# Mutating a minibinder against a bacterial T9SS type A sorting domain-containing protein

Target sequence: MVWKRALSDFGITSVNQINDEIPSGFELKQNYPNPFNPSTSIQFSVQSSRYVSLKVYDVVGREIATLVNNELPAGSYKYDFDGSKLSSGIYFYRLISGSFSEIKKMALIK

Starting binder, 67 residues: DPFPYPYEPFLSFTYRGREYDVDLLGEYRFPIFEKDGYEAIASFDAPTRDRARVEAAARAAIDRHDQ

Folding the sequences together gives this model.
């Protein structure tokens, strides 16, 4: 045993590991609930330990939030996204990890 | 379910009987959605805002996705 560092030691307190199972692949799930008001859950999987970027964009393509931008161990994860300070509308979120890249829409309806 | 909140994509077009929206994320990424879709079926990078060039690239990306 060499390390006792948790995800929180890397400033990852807003993303939570769902379970101990190793996912079969990388995945970005559709947020739930969708539409949302004002909070939603974004779930994703990381098949192997690697750098992960999860970002949110508005309809004019402006990056408005970075939810994850650090190395994560293999696992399944959940990020609780709070849209309380955003206007109603369409938002995009993108997960990038190595060659994996997926983009989805979510709808905030206050 | 229909898309619950209308917005203006970067461009929209009909190709081979299907409607598509192309959006712009950041400076150069163009995801392509089927109309009312929540998942990008493809995306590409382009350094241009020329709608004709973007549509041409999107059509090519759709063709690759469908093959």
């Amino acid at each position: 045993m060499v390390w006792k560092r948790a995800l929180s030691d890397f400033g990852i307190t807003s993303v939570n590991q769902i379970n101990d199972e190793i996912p079969s692949g990388f995945e970005l799930k559709q947020n739930y609930p969708n539409p949302f008001n004002p909070s939603t859950s974004i779930q994703f999987s990381v098949q192997s330990s690697r750098y992960v970027s999860l970002k949110v964009y508005d309809v004019v393509g402006r990056e408005i939030a970075t939810l994850v931008n650090n190395e994560l161990p293999a696992g399944s994860y959940k990020y609780d996204f709070d849209g309380s300070k955003l206007s109603s509308g369409i938002y995009f979120y993108r997960l990038i990890s190595g060659s994996f890249s997926e983009i989805k829409k979510m709808a905030l309806i206050k | 379910d229909p898309f619950p909140y209308p917005y203006e994509p970067f461009l929209s077009f009909t190709y081979r009987g299907r409607e598509y929206d192309v959006d712009l994320l950041g400076e150069y990424r163009f995801p392509i959605f089927e109309k009312d879709g929540y998942e990008a079926i493809a995306s590409f990078d382009a350094p241009t805002r020329d709608r004709a060039r973007v549509e041409a690239a999107a059509r090519a990306a759709i063709d690759r996705h469908d093959q």

The site on this sorting domain-containing protein lies mostly on strands, where the target's Y57, I90, F92 and I103 offer nonpolar surface beside its charged R94, E102, K104 and K105. The starting binder covers it with loops and its third strand, making backbone hydrogen bonds to target G61, I103 and K105.

All structures and outcomes here come from computation, not experiment. Mutations are in the binder, and each variant is compared with the parent sequence, the best design up to that point.

## 1. Y38W/E39Y

Would you expect Y38W/E39Y to help this binder engage the target? No, it is predicted to hinder engagement greatly. In a binder loop, Y38 lies against target Q30 and K105, while E39 forms a salt bridge with target K104. Tyrosine cannot keep that charge pair, but the variant has no reliable placement, and neither mutation can be singled out.

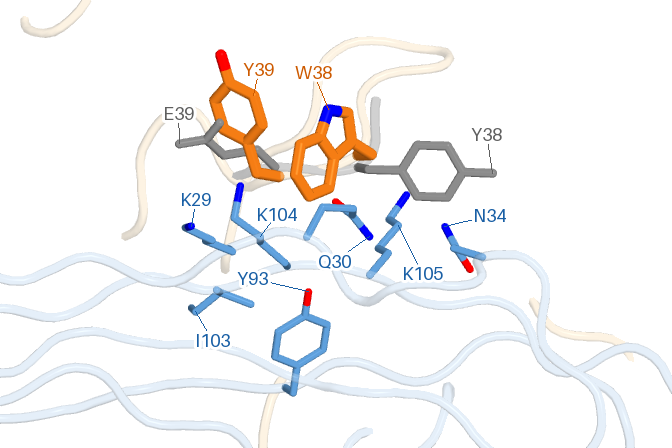
Y38W/E39Y overlaid on the parent's pose near target Q30, K104 and K105, with old side chains gray, new ones orange and target residues blue. In every panel, a dashed line is a polar contact in that particular model; the discussion ignores those that don't recur across predictions.

## 2. A46R

Would ordering A46R give me a better binder? No, a worse one is predicted. The binder's loop residue A46 has no consistent contact with the target, and the variant's position is uncertain, so contacts do not explain the decline.

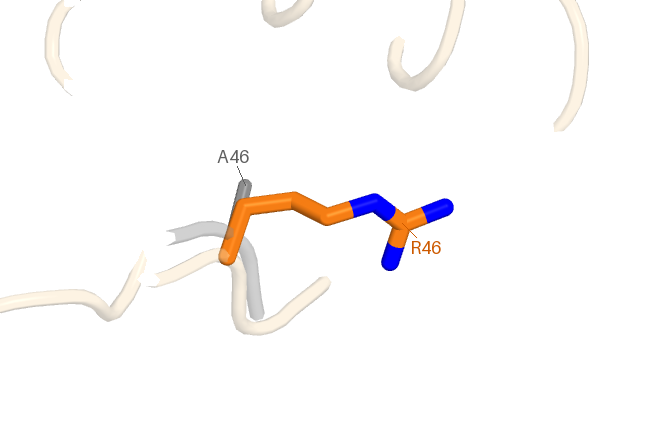
A46R, with no target residue near enough to draw.

## 3. Y7F/F33Y

Does Y7F/F33Y damage binding? It does; predicted binding suffers badly. Binder Y7, in a loop, touches target V59 and I90 and hydrogen-bonds to K105. Binder F33, on the third strand, rests on target F92 and K105. One ring loses a hydroxyl and the other gains one. Either could be costly, and no dependable bound structure emerges.

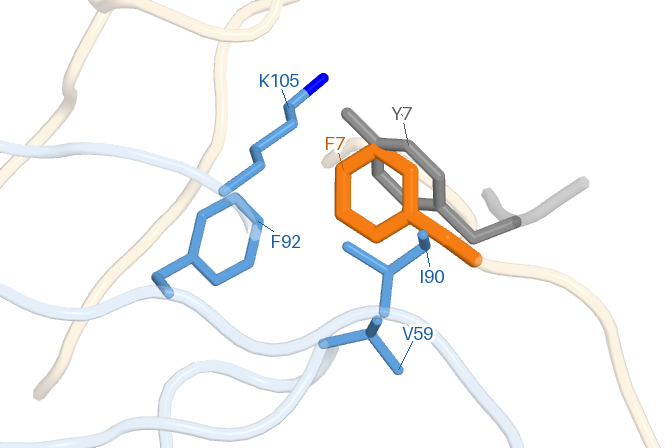
Y7F overlaid on the parent's pose near target V59, I90, F92 and K105.

## 4. A40V

If A40V were made, would it lose grip? Yes, its modelled grip loosens sharply. The binder's loop residue A40 sits against target I103, and their backbones share a hydrogen bond. Branched valine may not fit at such close range, though the variant cannot be placed well enough to tell.

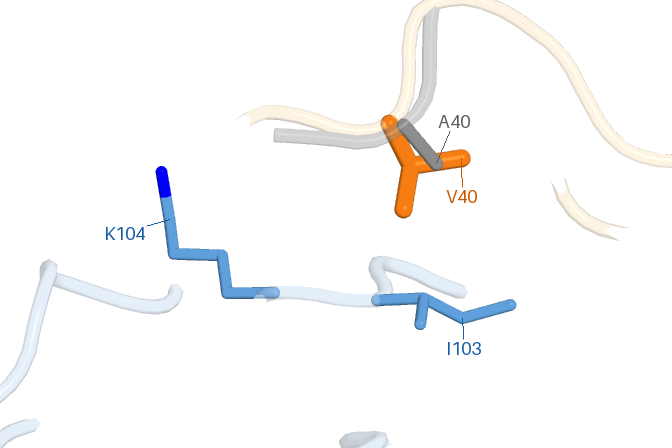
A40V overlaid on the parent's pose beside target I103 and K104.

## 5. L25I/E39T

Does L25I/E39T cost us anything? No, it gains predicted binding. At binder loop position 25, isoleucine keeps leucine's contacts with target Y57, F92 and I103 and adds R94. Binder T39 trades the salt bridge to target K104 for a hydrogen bond and removes a negative charge near target E102. Better packing, less repulsion or both could account for the gain. Both mutations enter the parent sequence.

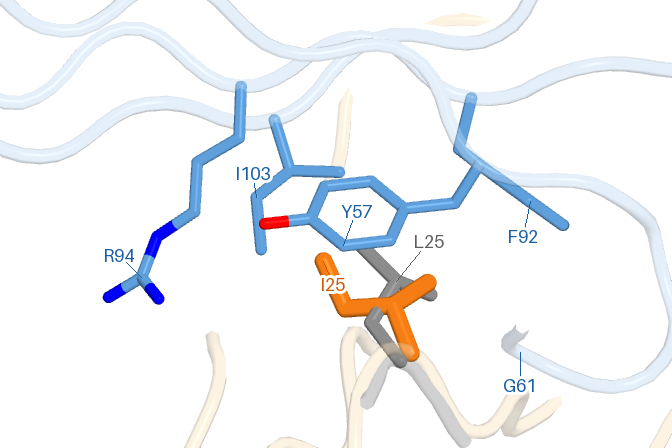
L25I among target Y57, F92, R94 and I103.

## 6. Y7F/I25L

Should Y7F/I25L help engagement? No, it is expected to hinder it severely. In this parent, binder Y7 lies on target V59, I90 and F92. The variant strips its hydroxyl and reverts binder I25, which reached target R94. The resulting complex is too uncertain to show which matters.

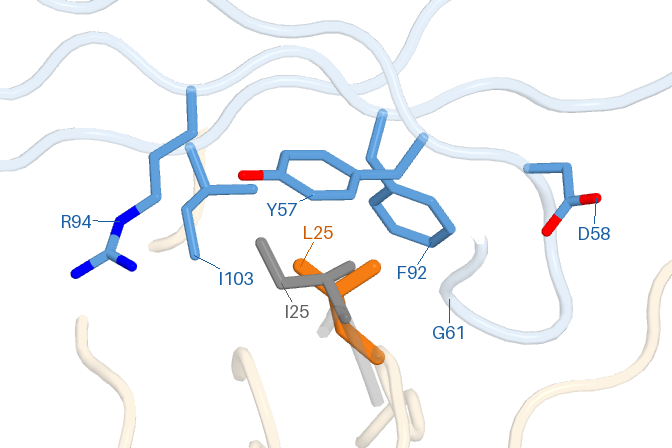
I25L near target Y57, F92, R94 and I103.

## 7. F3M/F33N

Would F3M/F33N give me a better binder than I have now? No, the prediction is a far worse one, with no trustworthy placement. Binder F3, in a loop, makes no lasting contact in this parent, whereas F33 meets target F92, K104 and K105. Small, polar asparagine probably cannot replace that ring, though its effect is not isolated.

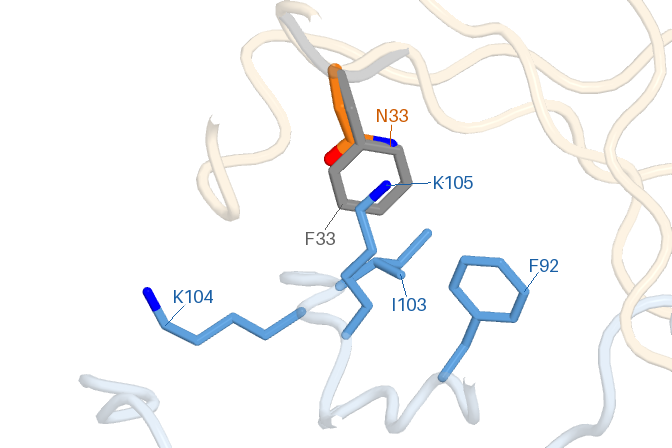
F33N overlaid on the parent's pose near target F92, K104 and K105.

## 8. D23N/I25L

Does D23N/I25L harm binding? It doesn't; computed binding is about the same. At binder loop position 23, asparagine touches target F92 as aspartate did, while leucine at 25 gives up target R94. This suggests that neither the charge nor that extra contact is essential. The parent sequence stays.

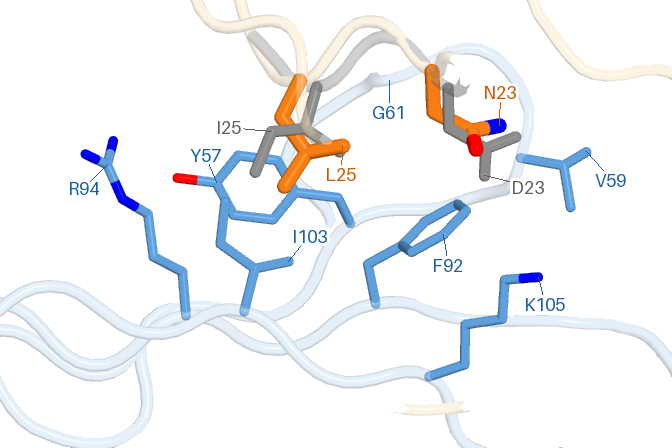
D23N/I25L beside target Y57, F92, R94 and I103.

## 9. D1W

Would a D1W variant lose its grip? No, its predicted grip stays much the same. At the binder's tip, D1 only grazes target S88 and K110, while tryptophan settles on target A107 and I109. The added contact brings no clear benefit, and D1W is not kept.

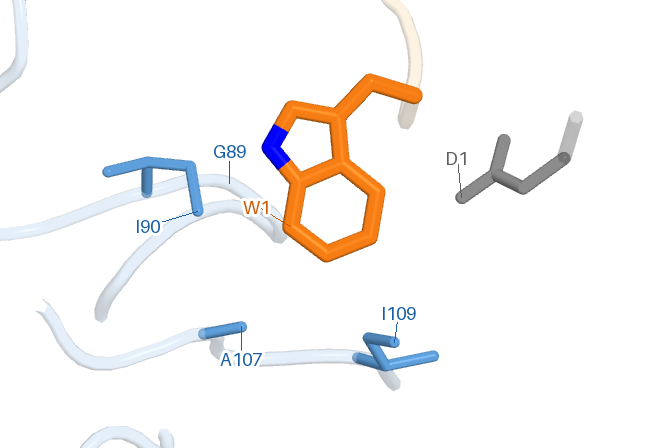
D1W near target A107 and I109, with the parent overlaid on the new pose.

## 10. Y38W

Does Y38W cost any binding? No, it gains binding in the prediction and joins the parent sequence. Tryptophan preserves tyrosine's contacts with target Q30, N34 and K105, including the backbone bond, and extends to M106 and A107. Binder Y5 also shifts from target S88 and G89 to P35 and A107. The larger ring seems to cover this patch more fully. That casts suspicion on E39Y in variant 1, although the parent differed.

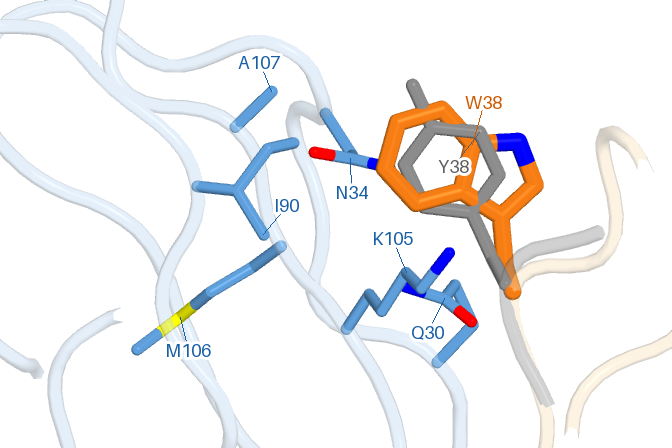
Y38W among target Q30, N34, K105, M106 and A107.

## 11. D23Y/G26L

Would you expect D23Y/G26L to aid engagement? No, modelled engagement falls steeply. Binder position 23 still touches target F92, and loop position 26 keeps its backbone bond to target G61 while adding Y57. However, binder Y5 loses target P35, A107 and I109, so the added bulk may shift how the binder sits.

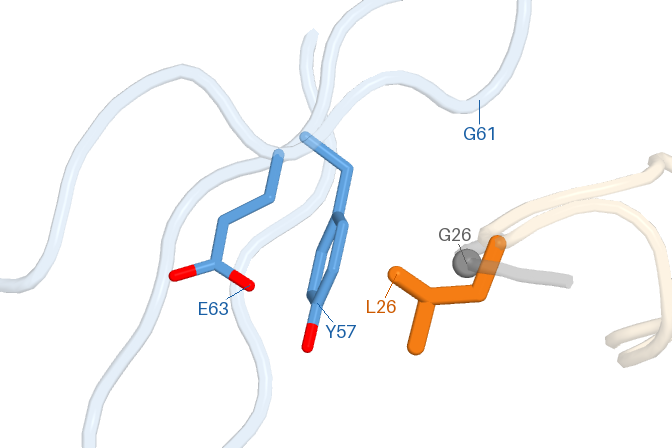
G26L beside target Y57, G61 and E63.

## 12. G26F

Would ordering G26F get me a better binder? No, a worse one is expected. The backbone bond to target G61 survives, but the ring finds no new contact, and binder I25 loses target I103. Glycine's small size or backbone freedom may suit this loop.

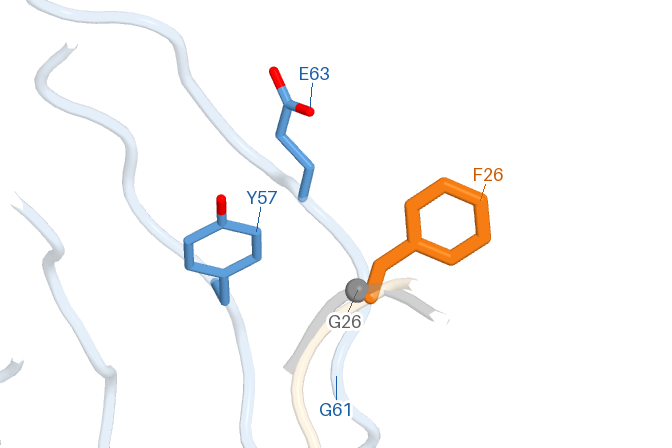
G26F beside target Y57, G61 and E63.

## 13. F33L/W38Y

Is F33L/W38Y damaging? It is; predicted binding suffers heavily, and the bound arrangement is unclear. Binder F33 lay against target F92 and K105, and binder W38 reached target M106 and A107. Both side chains shrink, plausibly thinning the packing around target K105.

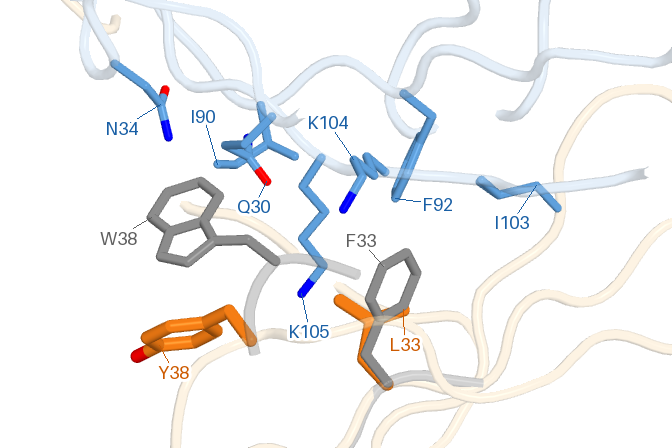
F33L/W38Y overlaid on the parent's pose near target Q30, F92 and K105.

## 14. Y7F

If Y7F were made, would it lose grip? Yes, its computed grip loosens. The ring stays on target V59 and I90 and picks up F92, but loses target K105 and the hydrogen bond to it. Binder F3 and Y5 shed contacts too. The hydroxyl may help position this loop, which fits variants 3 and 6.

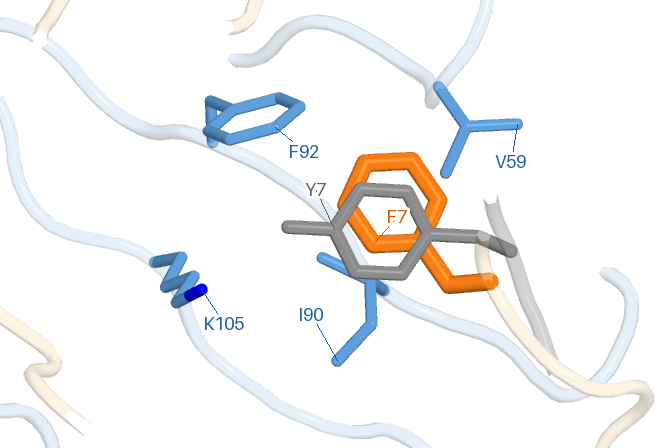
Y7F among target V59, I90, F92 and K105.

## 15. I25L/W38Y

Does I25L/W38Y cost us anything? Yes, much predicted binding is lost. Leucine drops target R94, tyrosine drops target N34, M106 and A107, and binder Y5 leaves target P35 and A107. Since I25L is tolerated in variant 8 and tryptophan helps alone in variant 10, W38Y is the likelier cause.

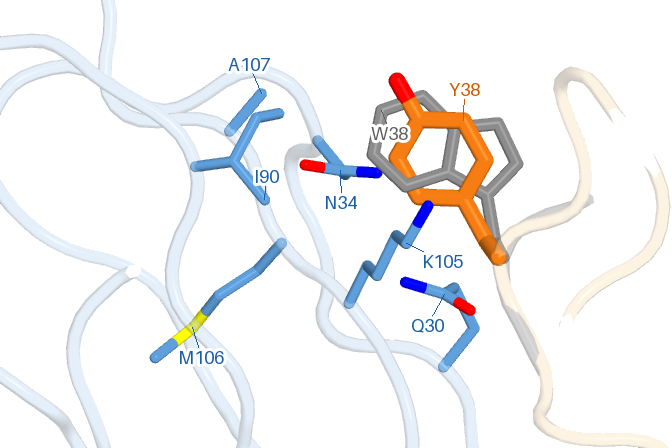
W38Y near target Q30, N34, K105, M106 and A107.

## 16. D23G/R29A

Should D23G/R29A help the binder engage? No, predicted engagement seems unaffected, and the parent sequence stands. Glycine keeps only a faint contact with target F92. On the binder's third strand, alanine gives up most of arginine's packing against target R94 and I103, but also removes a positive charge beside R94. That relief may compensate, along with new hydrogen bonds from the backbones of binder L24 and G37 to target G61 and K105, respectively.

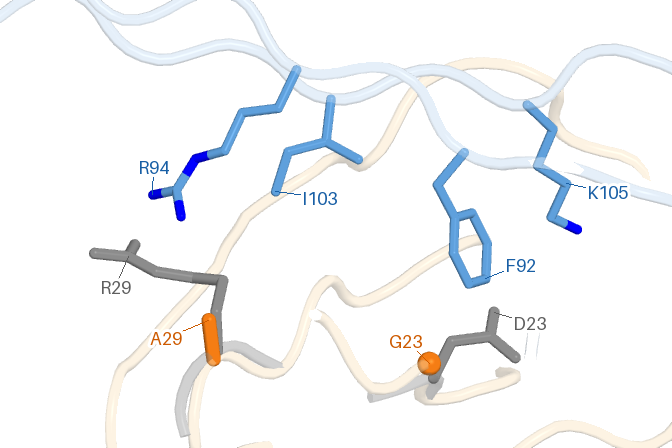
D23G/R29A near target F92, R94 and I103.

## 17. Y7D/D23M

Would ordering Y7D/D23M improve on my binder? No, it is predicted to be far worse. Methionine maintains the contact with target F92, but aspartate retains only target I90, losing V59 and K105. Binder F3 and Y5 also lose contacts, despite gains at binder I25 and G37. A short, charged side chain probably suits this largely nonpolar patch poorly, though D23M may contribute.

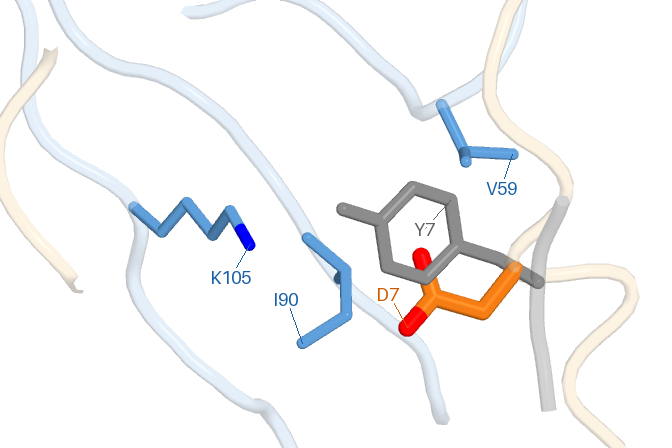
Y7D near target V59, I90 and K105.

## What does this target want from a binder?

The best design carries L25I/Y38W/E39T. It is predicted to bind far better than the start, with a confidently modelled interface.

Final sequence: DPFPYPYEPFLSFTYRGREYDVDLIGEYRFPIFEKDGWTAIASFDAPTRDRARVEAAARAAIDRHDQ

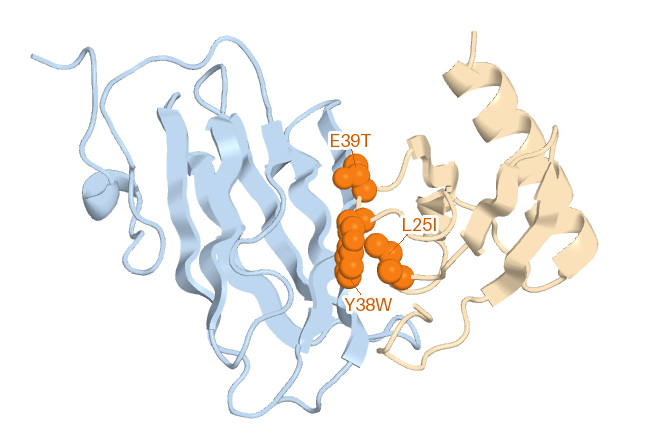
The final complex, with the target pale blue, the binder pale orange and the side chains changed by L25I/Y38W/E39T as orange spheres.

The predictions favor aromatic side chains around target K105, whose long hydrocarbon stem offers packing surface. Binder W38 is the one gain shown in isolation, and Y7 does best with its hydroxyl. Binder F33 also looks worth keeping, though it is only changed alongside other mutations. Binder Y5 extends the interface over target P35, I90, A107 and I109, and several poorer variants lose part of that coverage.

They also favor the pairing of nonpolar binder I25, against target Y57, F92 and I103, with small, neutral binder T39, which hydrogen-bonds to target K104. Binder positions 1, 23 and 29 appear more forgiving.

Backbone hydrogen bonds link binder G26, W38 and A40 to target G61, K105 and I103, respectively. The predictions favor keeping positions 26 and 40 small, and they argue against trimming the aromatic cluster or, for reasons the contacts leave open, placing arginine at binder position 46.